# Designing a nanobody against a bacterial ferredoxin

The target is a bacterial ferredoxin, a small iron-sulfur electron carrier. The binding site spans helices and loops, mixing hydrophobic side chains with polar and acidic ones.

Target sequence: MADKTKRLPDNVAGKYYVDEGCIGCNLCVNTAPTVFAMNADEKAYVKKQPEPGELQDVQAALESCPVSAIGDDGT

Starting nanobody: QLQLVESGGGLVQAGGSMRLSCAASGFTSYDTMGWHRQAPGKQRELVAKIYYDITYYDDSVKGRFTISRDNTKNTVYLQMNSLKVEDTAVYYCAAFAFDNGRLQKYWGQGTQVTVSS

Residues are numbered sequentially along each chain, not by an antibody scheme. Every structure and every change in binding here is computed, not measured. Each round mutates the binder, starting from the best design so far.

1. Does the binder gain or lose affinity with Lys49 to Met, Tyr51 to Ile and Arg102 to Tyr? It is predicted to lose a great deal. In CDR2, Lys49 and Tyr51 originally rest on target Pro66, with the lysine hydrogen-bonding to target Ser68 and the backbone of Glu63 and Cys65. In CDR3, Arg102 forms a salt bridge with target Asp57. The variant cannot be placed reliably, so blaming the lost polar contacts is an inference.

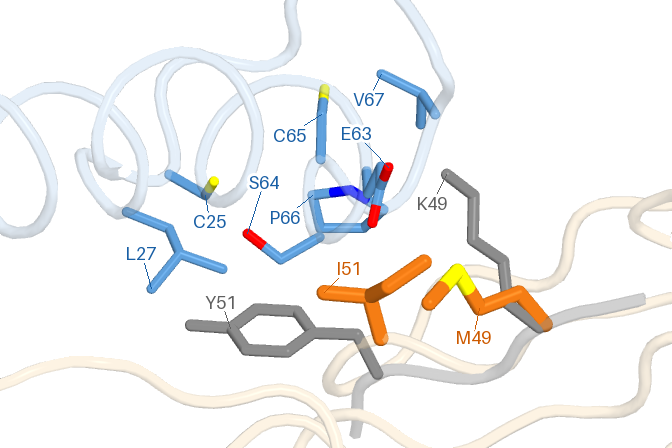
Lys49 to Met and Tyr51 to Ile overlaid on the earlier pose, with old side chains gray, new ones orange and target residues, including Glu63, Cys65 and Pro66, blue. In every panel, a dashed line is a polar contact in that particular model; the text counts only contacts that most of the models share.

2. Does Phe98 to Trp loosen the binder's hold? No, the predicted hold becomes firmer, and the mutation is kept. This CDR3 phenylalanine only grazes target Asn30 and Thr31, whereas tryptophan settles against Asn30. The larger ring probably reaches the helix more easily.

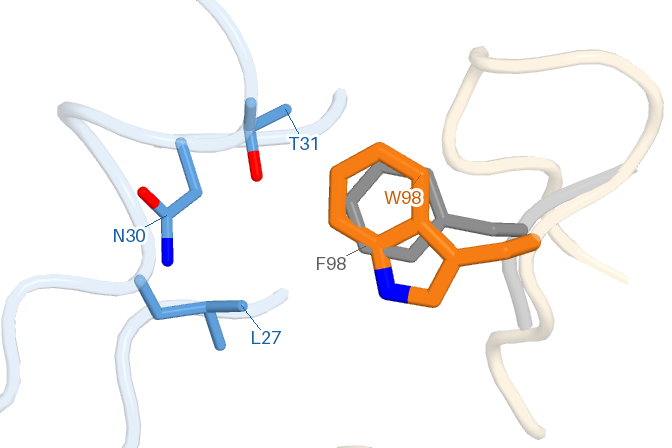
Phe98 to Trp beside target Leu27, Asn30 and Thr31.

3. Is combining Phe96 to Lys, Trp98 to Thr and Arg102 to Thr an improvement or a liability? It is a severe predicted liability. Beforehand, Phe96 lies against target Ala60, Glu63 and Ser64, Trp98 meets target Asn30, and Arg102 pairs with target Asp57. No dependable pose emerges afterward, perhaps because CDR3 gives up so much at once.

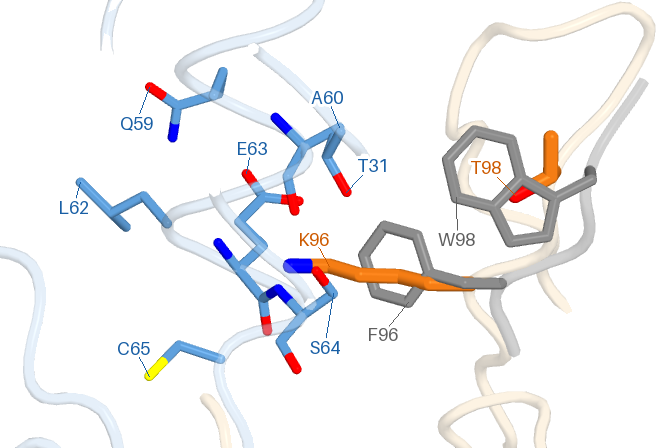
Phe96 to Lys and Trp98 to Thr overlaid on the earlier pose, near target Thr31, Ala60, Glu63 and Ser64.

4. In brief, what follows from Lys49 to Arg, Tyr51 to Lys and Gln104 to His? A steep decline in predicted binding. The mutations replace the hydrogen-bonding lysine, a ring lying on target Leu27 and Pro66, and a CDR3 glutamine that skims target Gln56. The new pose is uncertain, but positive charge alone seems insufficient in CDR2.

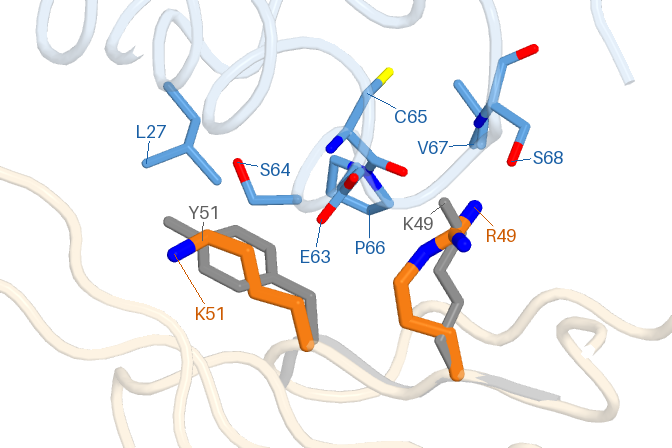
Lys49 to Arg and Tyr51 to Lys overlaid on the earlier pose, near target Leu27, Glu63, Pro66 and Ser68.

5. What does Tyr56 to Val do to binding? It greatly weakens predicted binding. The CDR2 tyrosine covers target Val67 and Ser68 and hydrogen-bonds to the backbone of target Met1. Valine retains only the Val67 contact, and binder Ile54 leaves target Ile23. A short side chain unable to hydrogen-bond seems a poor fit.

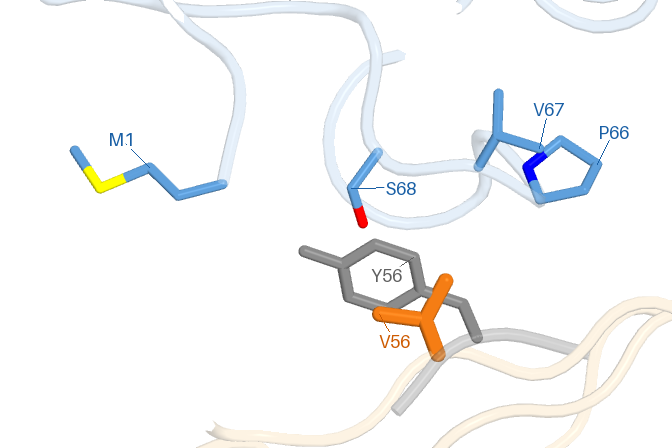
Tyr56 to Val beside target Met1, Val67 and Ser68.

6. How does Phe96 to His affect recognition of the target? Predicted recognition suffers badly. Histidine still meets target Glu63 and Ser64 but loses Ala60, suggesting that this helix face prefers a larger, less polar ring.

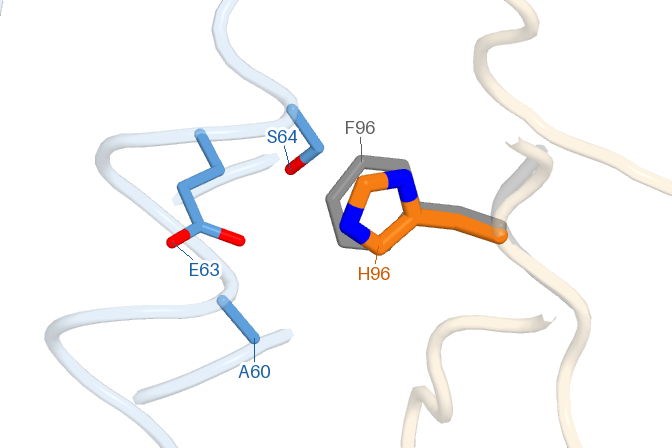
Phe96 to His beside target Ala60, Glu63 and Ser64.

7. Is affinity gained or lost with Thr32 to Leu, Ile54 to Trp and Arg102 to His? Much of the predicted affinity is lost. In CDR1, leucine touches target Ser64 and Pro66 but lacks threonine's hydrogen bond to the Ser64 backbone. In CDR2, tryptophan keeps target Ile23 and loses Pro66. Histidine turns the salt bridge with target Asp57 into a hydrogen bond, while binder Phe96 leaves target Ala60. No single mutation can be blamed.

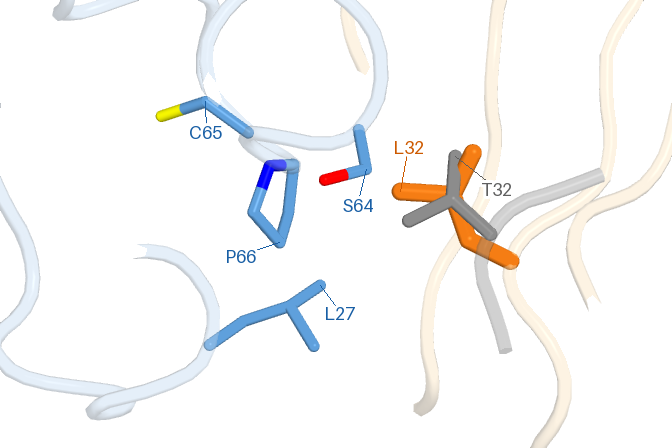
Thr32 to Leu beside target Leu27, Ser64 and Pro66.

8. Do Asp31 to Glu, Thr32 to Val and Gln104 to Tyr reduce the hold? No, the modelled hold tightens, and all three are carried forward. The longer Glu31 in CDR1 leans on target Leu27, which aspartate hardly reaches. Val32 stays against target Ser64 without the hydrogen bond, and Tyr104, like glutamine, only brushes target Gln56. Binder Arg102 gains packing against target Asp57, while binder Lys49, Ile54 and Phe96 each lose some contact. The new packing may outweigh those losses, but the credit cannot be divided.

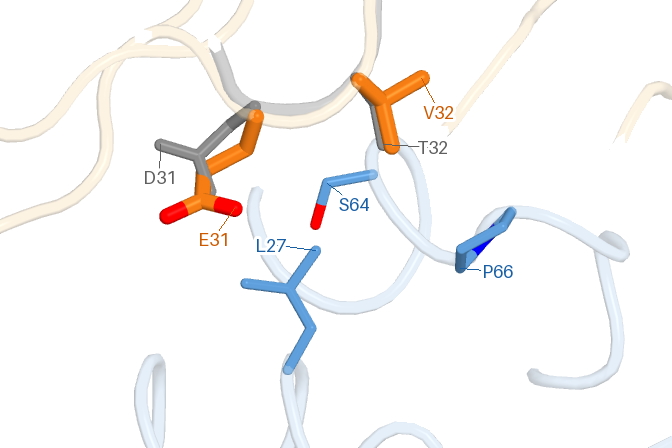
Thr32 to Val and Asp31 to Glu beside target Leu27, Ser64 and Pro66.

9. Does Phe96 to Leu help, or is it a liability? It is a major liability for computed binding. The ring on target Glu63 and Ser64 is gone, and no reliable pose remains. Together with round 6, this suggests a need for a side chain both flat and hydrophobic.

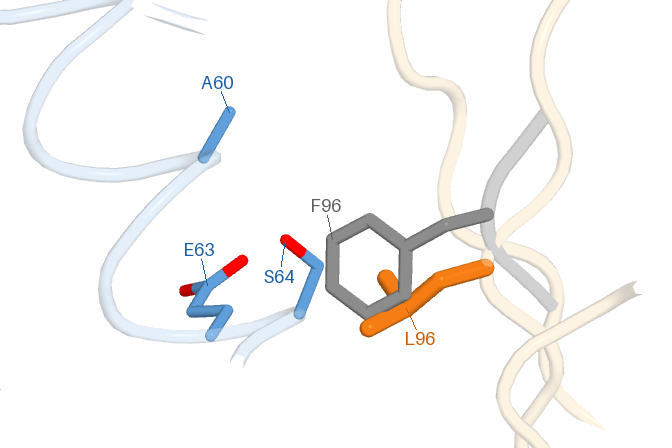
Phe96 to Leu beside target Ala60, Glu63 and Ser64.

10. What is the predicted effect of Ser29 to Asp? Negligible. Neither side chain at this CDR1 position makes lasting contact with the target, and serine stays.

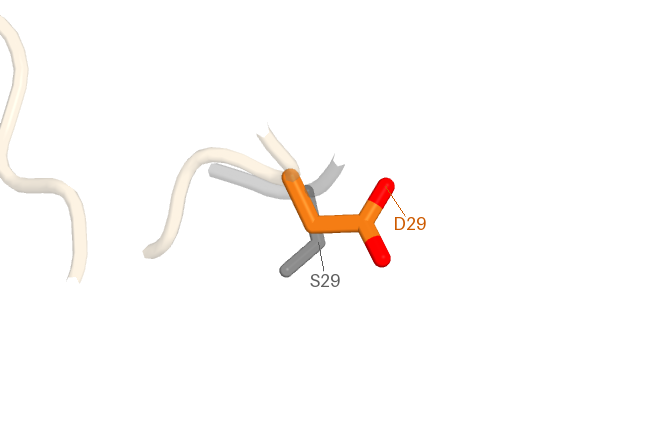
Ser29 to Asp, with no target residue near enough to draw.

11. What does Tyr56 to Asp do to binding? Predicted binding holds steady, so the mutation is not adopted in this round. Aspartate trades tyrosine's packing and its bond to target Met1 for a hydrogen bond to target Ser68, while binder Ile54 regains target Pro66. Given valine's result in an earlier design, hydrogen bonding may matter more here than bulk.

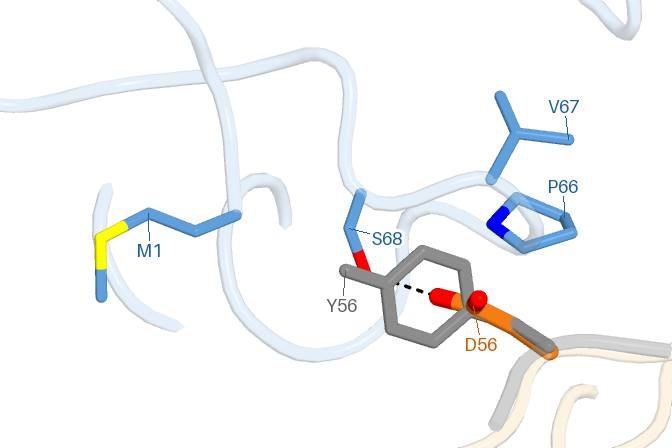
Tyr56 to Asp beside target Met1, Pro66, Val67 and Ser68.

12. How does recognition respond to Asp53 to Thr? It looks essentially the same in the prediction, and the best design so far stands. Neither residue at this CDR2 position steadily engages the target, although binder Ile54 picks up target Pro66.

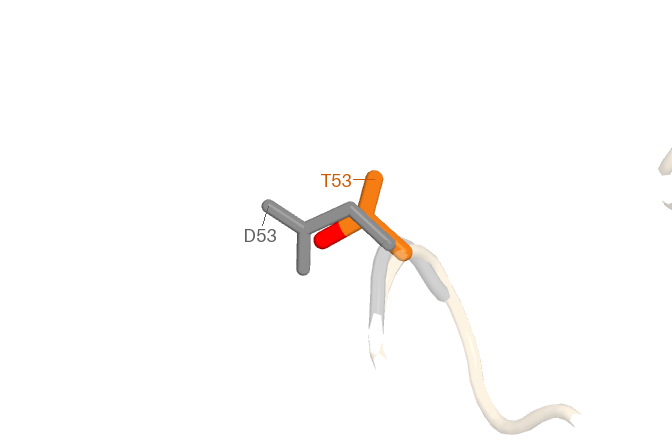
Asp53 to Thr, with no target residue within drawing range.

13. Does Tyr104 to Ile gain or lose affinity? Neither is predicted, and tyrosine stays. Both side chains merely skim target Gln56. Elsewhere, binder Lys49, Ile54 and Phe96 recover contacts while Arg102 loses its packing, shifts that may cancel out.

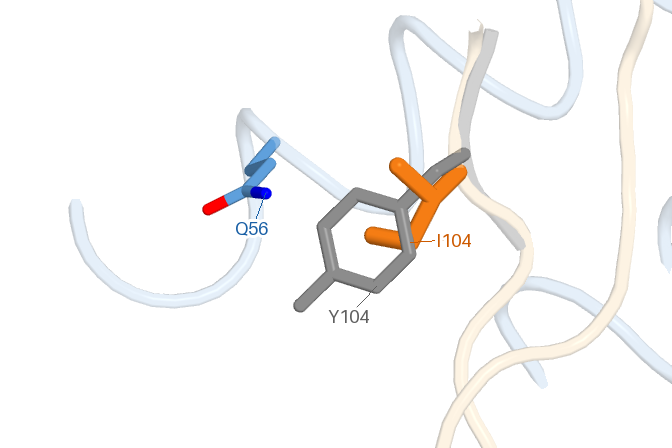
Tyr104 to Ile beside target Gln56.

14. Do Thr28 to Ser, Asp53 to Thr and Tyr56 to Asp loosen the hold? No, the computed hold is about the same, and the set is not kept. Binder positions 28 and 53 have no stable target contact before or after. Asp56 again swaps tyrosine's contacts for a hydrogen bond to target Ser68.

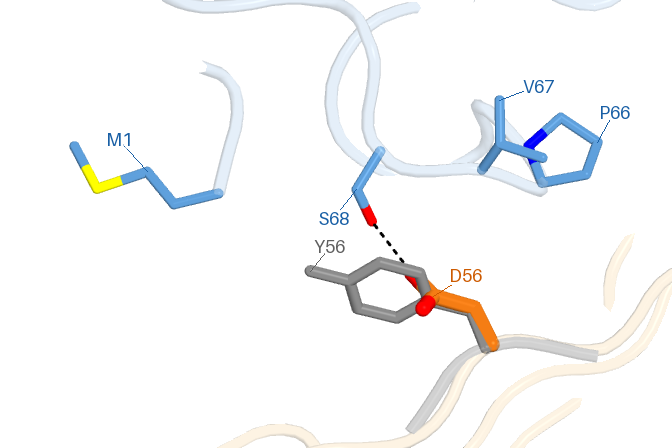
Tyr56 to Asp near target Met1, Val67 and Ser68.

15. Is Lys105 to Asn an improvement or a liability? It is predicted to be neutral, and lysine stays. Asparagine gives up this CDR3 position's salt bridge with target Glu63 and forms nothing lasting instead. That bridge appears to add little, as is common when water competes for the charges.

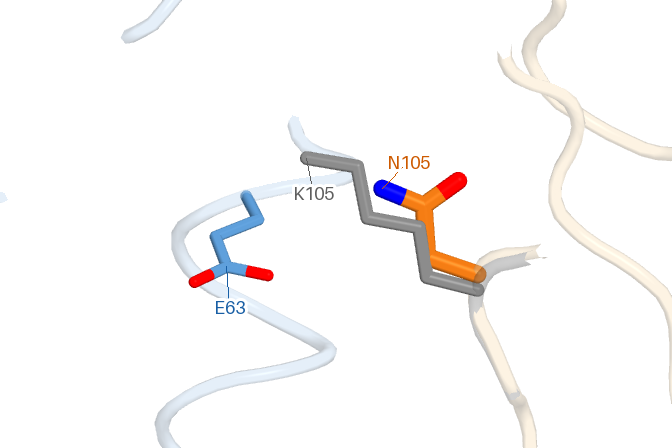
Lys105 to Asn beside target Glu63.

16. What word sums up predicted binding after Ser29 to Asp, Glu31 to Val and Tyr56 to Glu? Decline. Position 29 still makes no steady contact, and Val31 keeps target Leu27. Glu56 loses target Met1 but touches Val67 and hydrogen-bonds to Ser68. Binder Arg102 loses packing while Lys49 and Ile54 regain contacts. These shifts do not clearly explain the result.

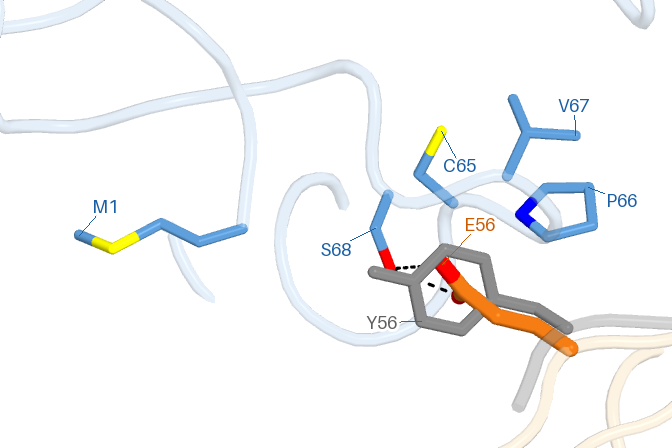
Tyr56 to Glu beside target Met1, Val67 and Ser68.

17. What do Tyr30 to Ile, Asp53 to Thr and Tyr56 to Asp do to binding? They strengthen predicted binding, and all three are kept. Asp56 bonds to target Ser68 in place of tyrosine's contacts, binder Lys49 regains the target's Glu63 backbone, and binder Ile54 regains target Pro66. The neutral rounds 11, 12 and 14 point toward Ile30 in CDR1, alone or in combination. Yet positions 30 and 53 have no steady target contact before or after, so any effect of theirs is presumably indirect.

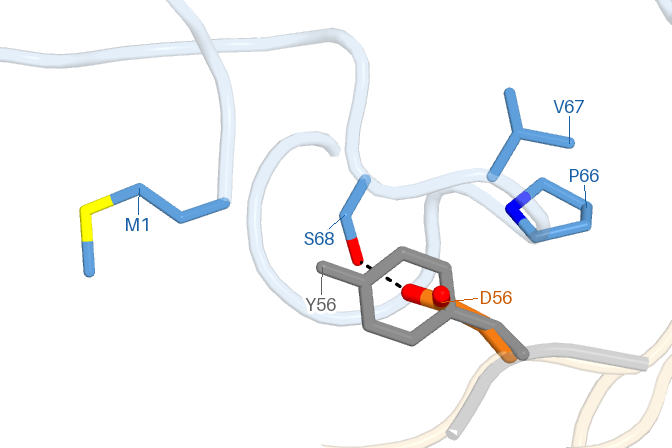
Tyr56 to Asp with target Met1, Pro66, Val67 and Ser68.

18. How does recognition fare with Val32 to Gln, Asp56 to Asn and Arg102 to Tyr? Modelled recognition suffers greatly. Gln32 stays on target Ser64 and adds a bond to its backbone, and binder Phe96 regains target Ala60. However, Asn56 loses the hydrogen bond to target Ser68, and Tyr102 lies on target Asp57 without a salt bridge. Those losses plausibly dominate, though neither is tested alone.

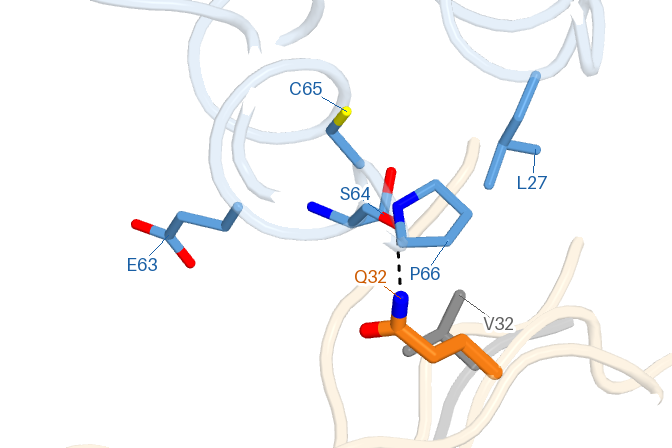
Val32 to Gln beside target Leu27, Ser64 and Pro66.

The best design overall comes from round 17, with a confidently modelled interface and predicted binding far better than at the start. It carries Tyr30 to Ile, Asp31 to Glu, Thr32 to Val, Asp53 to Thr, Tyr56 to Asp, Phe98 to Trp and Gln104 to Tyr.

Final sequence: QLQLVESGGGLVQAGGSMRLSCAASGFTSIEVMGWHRQAPGKQRELVAKIYYTITDYDDSVKGRFTISRDNTKNTVYLQMNSLKVEDTAVYYCAAFAWDNGRLYKYWGQGTQVTVSS

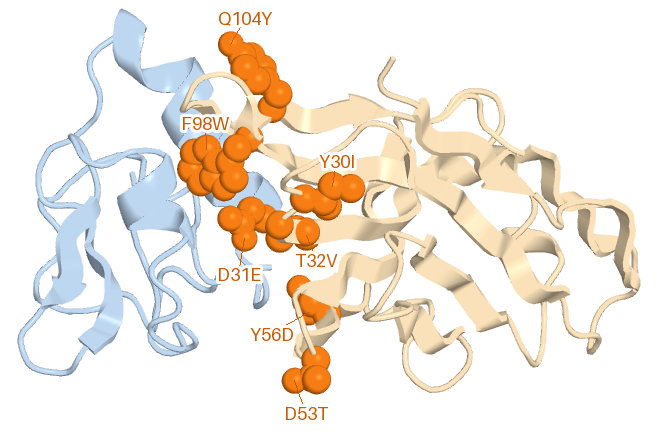
The whole final complex, with the target pale blue, the binder pale orange and side chains that differ from the start as orange spheres.

Against this target, the predictions favor aromatic CDR3 side chains on the helices: Phe96 on target Glu63 and Ser64, and Trp98 on target Asn30 and Thr31. At binder position 56 they favor tyrosine or aspartate, each hydrogen-bonding to the target.

On evidence from combined mutations only, they also favor Lys49 bonding to the target's backbone and Ser68, Tyr51 and Ile54 covering target Pro66, Arg102 pairing with target Asp57, and Glu31 and a compact Val32 meeting target Leu27 and Ser64. Binder Ile30 may help indirectly, while positions 29, 53, 104 and 105 tolerate the single mutations tried.

The predictions argue most directly against histidine or leucine at binder position 96 and valine at 56. More tentatively, they argue against replacing the binder's Lys49, Tyr51 or Arg102.